Interviewer: How does a nanobody grip a helical surface that mixes acidic and polar side chains with exposed leucines? That is the problem at this site on a CAP domain-containing protein from Bdellovibrionota.

The target: MKTTTLLLTTLLLVTACNKNPGEDSSSSDQTVVDETTAGSSSGSTGTTTGGTTGGSTTGTTTGGTTTPTQTWTEEFMDLINDHRQSLGLRALIHDPGMEKIAQTHSQNMANGTVAFGHTGFSSRCSQARAVLGGGNLCAENVAYGQKTPQAAFNAWMNSSGHRANIEQSRVTHTGFGYAKSASGTYYWTQIFLEL

The starting nanobody: QVQLQESGGGLVEAGGSLRLSCLGSGLISSLRFTGWFRQAPGKEREFVASITRRYGIINYADSVKGRFTISRDNAKNTVYLQMSSLKPEDTAVYYCAGSDRKRERVWGQGTQVTVSS

Designer: It has to reconcile charge pairing, hydrogen bonding and nonpolar packing. Every structure and binding outcome here is a computed prediction, not a measurement. Numbering is sequential along each chain, with no antibody scheme.

Interviewer: Take the binder edits R to K at position 32 and N to Y at 59. R32, in CDR1, forms salt bridges with target D78 and D82; N59, in CDR2, rests on target L87.

Designer: The pair is predicted to diminish binding sharply, leaving no reliable pose. Lysine may not bridge both aspartates, or tyrosine may crowd L87.

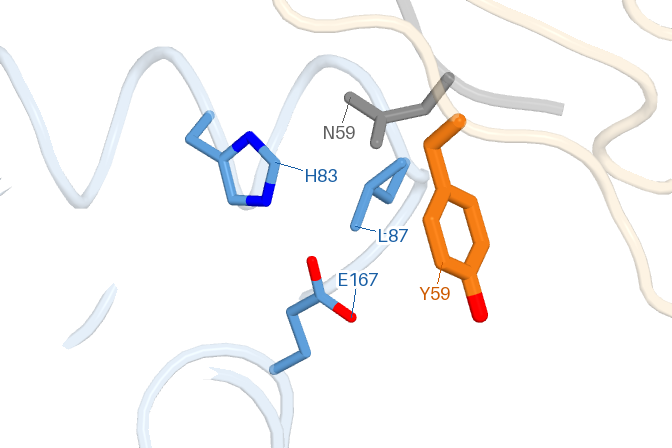
Binder edit N to Y at 59 near target H83, L87 and E167, with the old side chain gray, the new orange and target residues blue. Only one of the repeated predictions is pictured each time, with dashes for its possible hydrogen bonds; the text follows the consensus of the predictions, so the two can differ.

Interviewer: What about R to Y at position 105 in CDR3, where arginine only grazes target G88?

Designer: That is predicted to be beneficial, and becomes the current lead. The pose shifts, and Y105 lies against target Q85 and G88, hydrogen bonding to the backbone of Q85 and L89. A rigid ring with a hydroxyl probably suits this helix end.

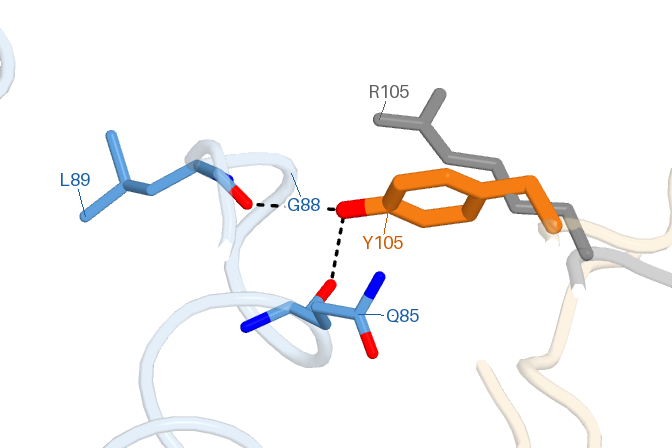
R to Y at 105, with target Q85, G88 and L89.

Interviewer: Now Y to N at 55, K to Y at 102, and Y back to R at 105. Y55, in CDR2, leans on target L79 and Q150, K102 has no lasting contact, and Y105 holds the helix end.

Designer: Expect this variant to hurt badly. N55 and R105 only skim the target and Y102 makes no stable contact, although binder R54 gains packing on L79. Losing the ring at 105 likely contributes.

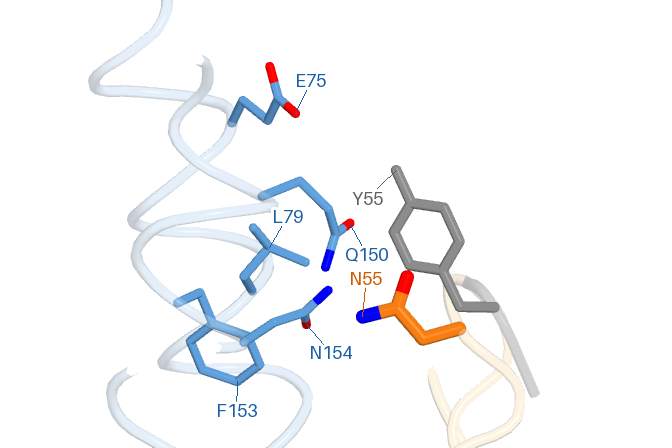
Y to N at 55, with target L79, Q150, F153 and N154.

Interviewer: And F to T at 33, S to L at 50, and R to N at 103? F33 covers target Q85 and S86, S50 hydrogen bonds to S86, and R103 pairs with D78 and D82 while touching N81 and Q85.

Designer: They are predicted to be strongly deleterious, and no dependable pose emerges. Packing, hydrogen bonds and charge pairing are all at stake, so the blame cannot be divided.

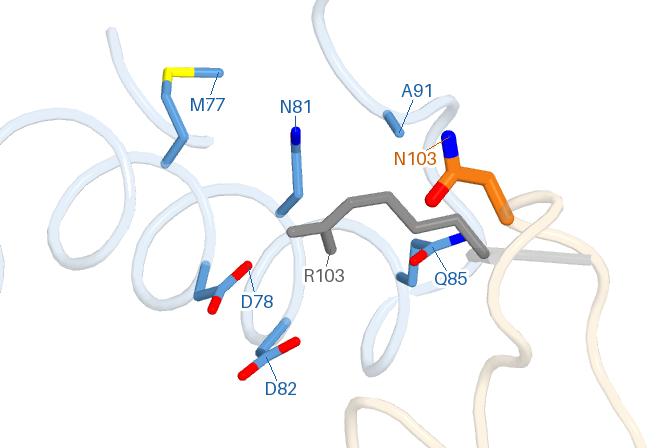
R to N at 103, with target D78, N81, D82 and Q85.

Interviewer: What does K to Y at 102 do alone, given that this CDR3 lysine has no regular partner?

Designer: It is predicted to be neutral and is not kept. Tyrosine finds no partner either, suggesting the other edits caused the earlier loss.

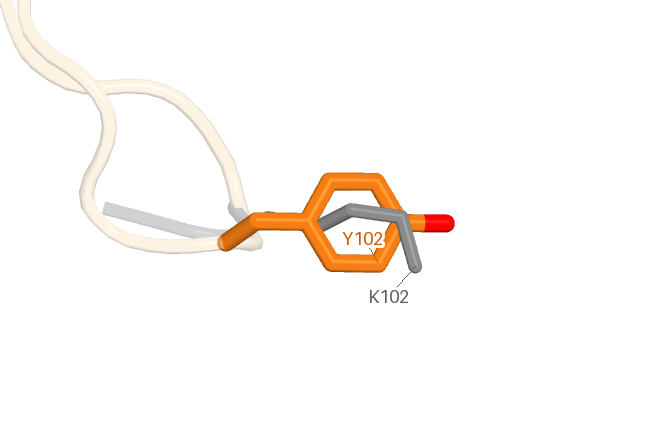
K to Y at 102, with no target residue near enough to draw.

Interviewer: Consider I to F at 57, a CDR2 residue with no consistent target contact.

Designer: Predicted binding is about unchanged, so the current lead stands. The pose shifts, F57 meets target F153 and N154, and binder Y55 hydrogen bonds to target E75. The contacts don't explain the lack of gain.

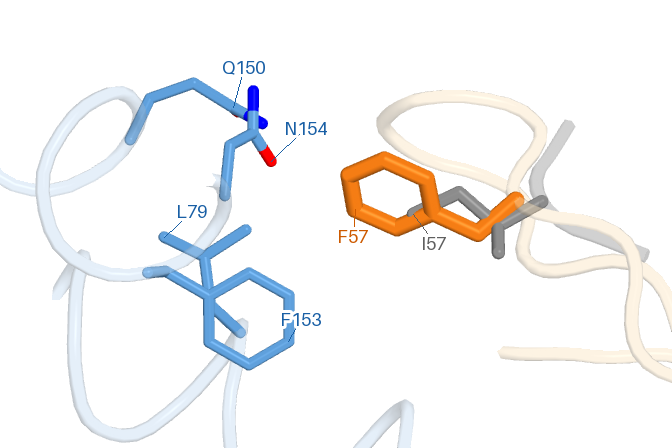
I to F at 57, with target L79, Q150, F153 and N154.

Interviewer: Next come R to V at 32, S to D at 50, and R to Q at 54. R32 pairs with both aspartates, S50 bonds to S86, and R54 now reaches target Q70 and D78.

Designer: A steep drop in binding is predicted, with no trustworthy pose. Removing two positive charges and adding a negative one plausibly clashes with this acidic helix.

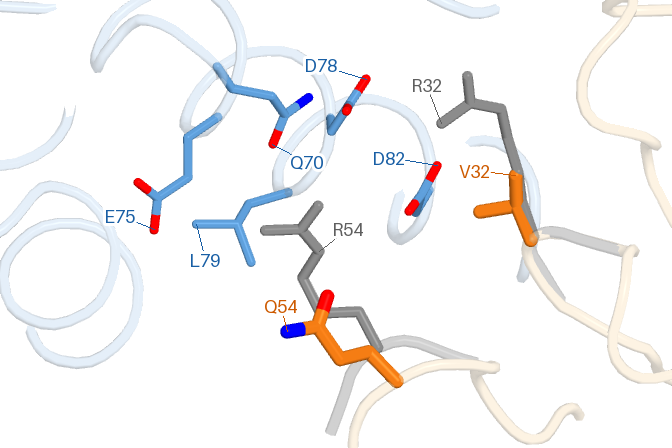
R to Q at 54 and R to V at 32, laid onto the earlier pose, with target Q70, D78 and D82.

Interviewer: How about just F to D at 33, the ring covering target Q85 and S86?

Designer: That alone is expected to hurt severely, and the model cannot place the binder with confidence. Aspartate presumably sacrifices the packing and brings negative charge near target D82.

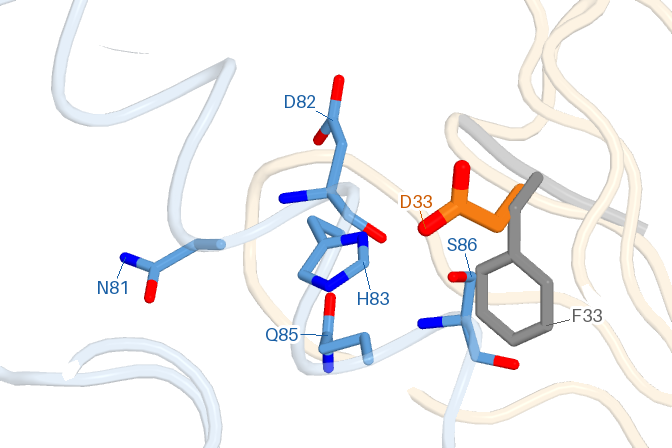
F to D at 33, laid onto the earlier pose, with target D82, Q85 and S86.

Interviewer: Suppose Y goes to N at 55 and Y to Q at 105, where the rings contact L79 and Q150, and Q85, G88 and L89, respectively.

Designer: This is predicted to diminish binding. N55 just brushes Q150 and Q105 keeps no stable contact, though binder R103 adds backbone bonds to target D78 and N81. Glutamine may be too flexible to replace the ring, but neither edit is isolated.

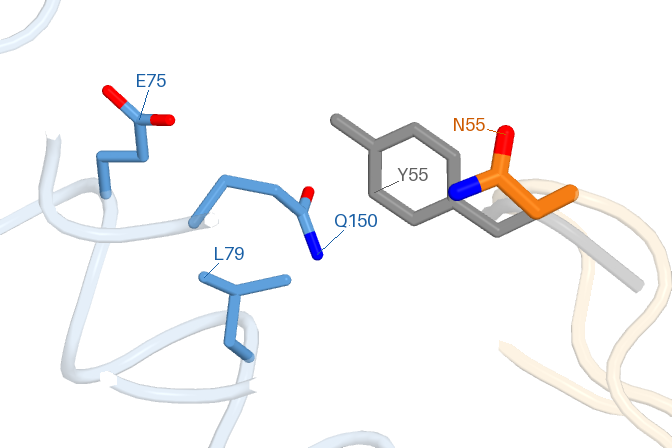
Y to N at 55, with target E75, L79 and Q150.

Interviewer: What of T to V at 52 and S to T at 99? T52, in CDR2, grazes target D82 and S86; S99, in CDR3, hydrogen bonds to Q85.

Designer: Together they are predicted to boost binding, and both enter the current lead. V52 still touches lightly, while T99 packs against Q85 instead of bonding. Binder R54 trades Q70 for E75 and L79, and Y105 loses its L89 bond. A snugger nonpolar fit may help, though neither edit can claim the credit.

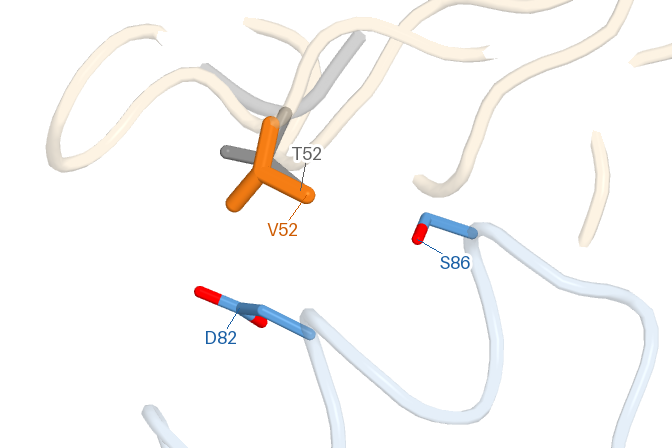
T to V at 52, with target D82 and S86.

Interviewer: And Y to P at 105, where tyrosine sits on Q85 and bonds to its backbone?

Designer: The prediction is deleterious. Proline makes no lasting contact, probably because it lacks tyrosine's reach and cannot donate a hydrogen bond.

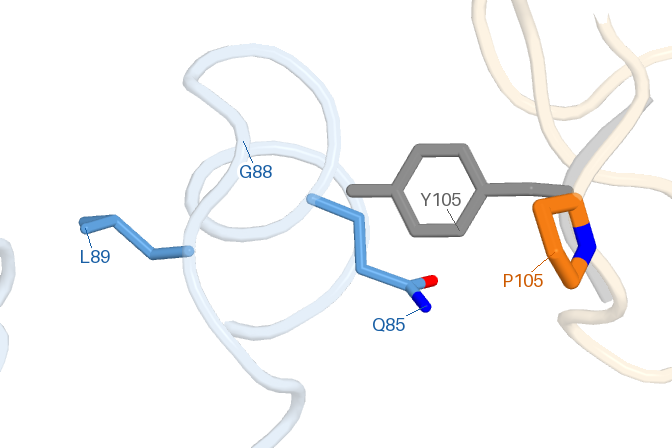
Y to P at 105, with target Q85, G88 and L89.

Interviewer: Take F to Y at 33, R to I at 54, and R to L at 103. F33 covers Q85 and S86, R54 contacts E75 and L79, and R103 spans D78, N81, D82 and Q85.

Designer: The set is expected to hurt greatly, yielding no credible pose. Nonpolar replacements cannot form the arginines' salt bridges, a likely cause; tyrosine's own effect is unknown.

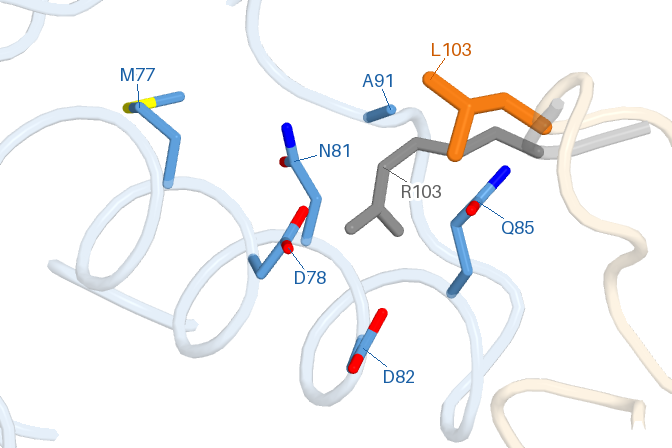
R to L at 103, laid onto the earlier pose, with target D78, N81, D82 and Q85.

Interviewer: What about V to E at 52, lightly touching D82 and S86, with R to P at 54, which contacts E75 and L79?

Designer: This variant is predicted to be highly deleterious, its pose uncertain. Glutamate could repel D82, while proline removes a positive charge and may distort CDR2.

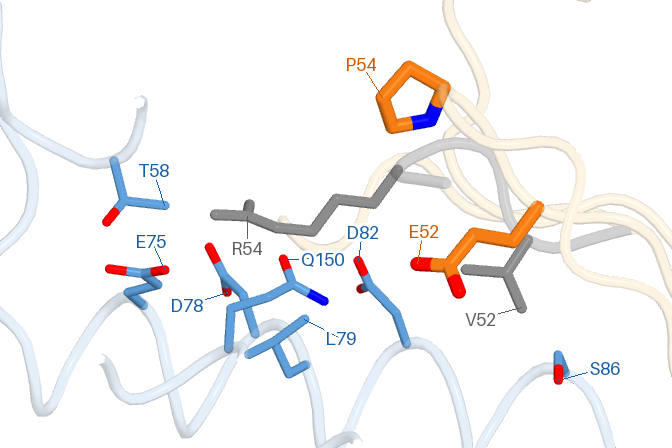
R to P at 54 and V to E at 52, laid onto the earlier pose, with target E75, L79, D82 and S86.

Interviewer: Now I to F at 28 and T to A at 34, both in CDR1, plus I to F at 57. None has a regular target contact.

Designer: The predicted effect is neutral, so none is kept. F28 and A34 stay uninvolved, F57 meets target H83 and M157, and binder R54 swaps E75 for Q70. Since F57 lands somewhere different this time, it may lack a defined pocket.

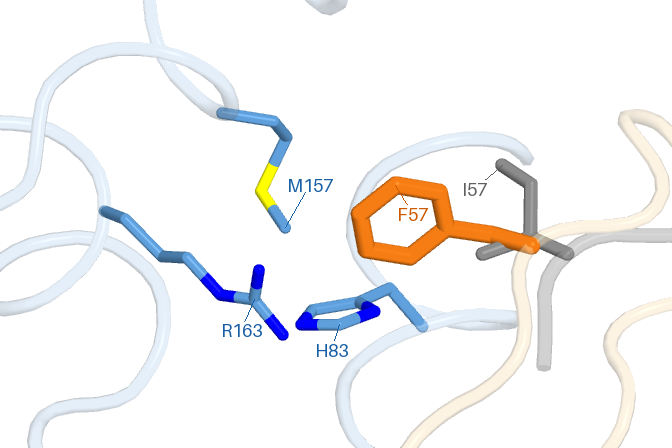
I to F at 57, with target H83, M157 and R163.

Interviewer: And T to A at 34, R to T at 53, and Y to N at 55? Only Y55 holds steady contacts, with L79 and Q150.

Designer: These are expected to help, and all join the current lead. A34 and T53 make no stable contact, and N55 skims L79 and F153. Binder R54 leaves E75 for D78 and D82, which may explain the gain. Y55 is evidently dispensable here, so the earlier losses with N55 may owe more to position 105.

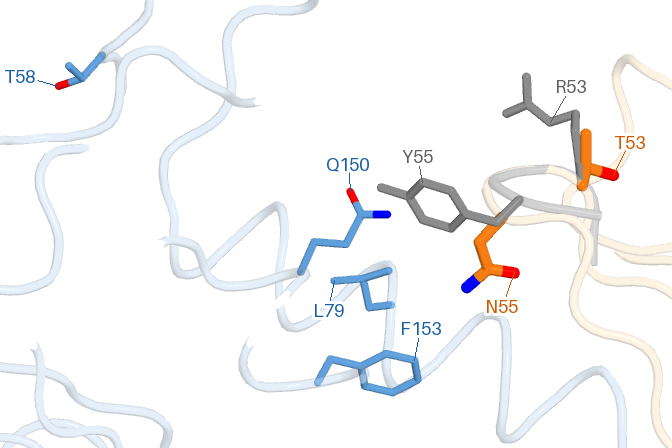
Y to N at 55 and R to T at 53, with target L79, Q150 and F153.

Interviewer: Which design is best overall?

Designer: That one, carrying A34, V52, T53, N55, T99 and Y105. It is predicted to bind far better than the start, with a confidently modelled interface.

Its sequence: QVQLQESGGGLVEAGGSLRLSCLGSGLISSLRFAGWFRQAPGKEREFVASIVTRNGIINYADSVKGRFTISRDNAKNTVYLQMSSLKPEDTAVYYCAGTDRKREYVWGQGTQVTVSS

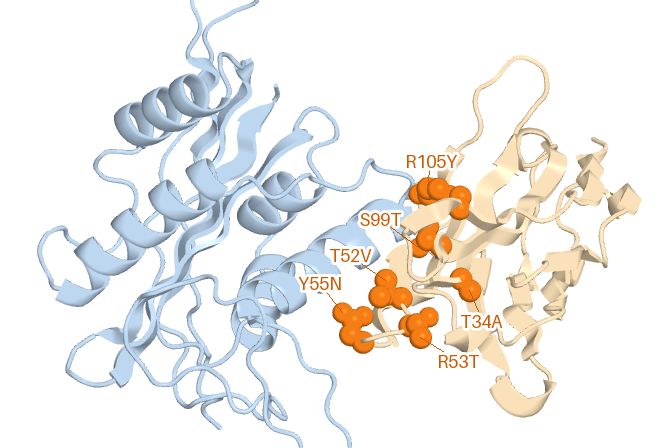
The final complex, target pale blue and binder pale orange, with side chains changed from the start as orange spheres.

Interviewer: So what does this target want?

Designer: The predictions favor binder arginines at 32, 54 and 103 around target D78 and D82, although they were only replaced alongside other edits. They favor F33 and Y105 against Q85, with compact V52 and T99 packing on D82 and Q85. Small, polar S50 bonds to S86, while N59 and framework F37 and F47 cover L87. Extra aromatics at 57 or 102 bring no predicted gain. The predictions argue against stripping those arginines, placing acids near the target's aspartates, or giving up the rings at 33 and 105.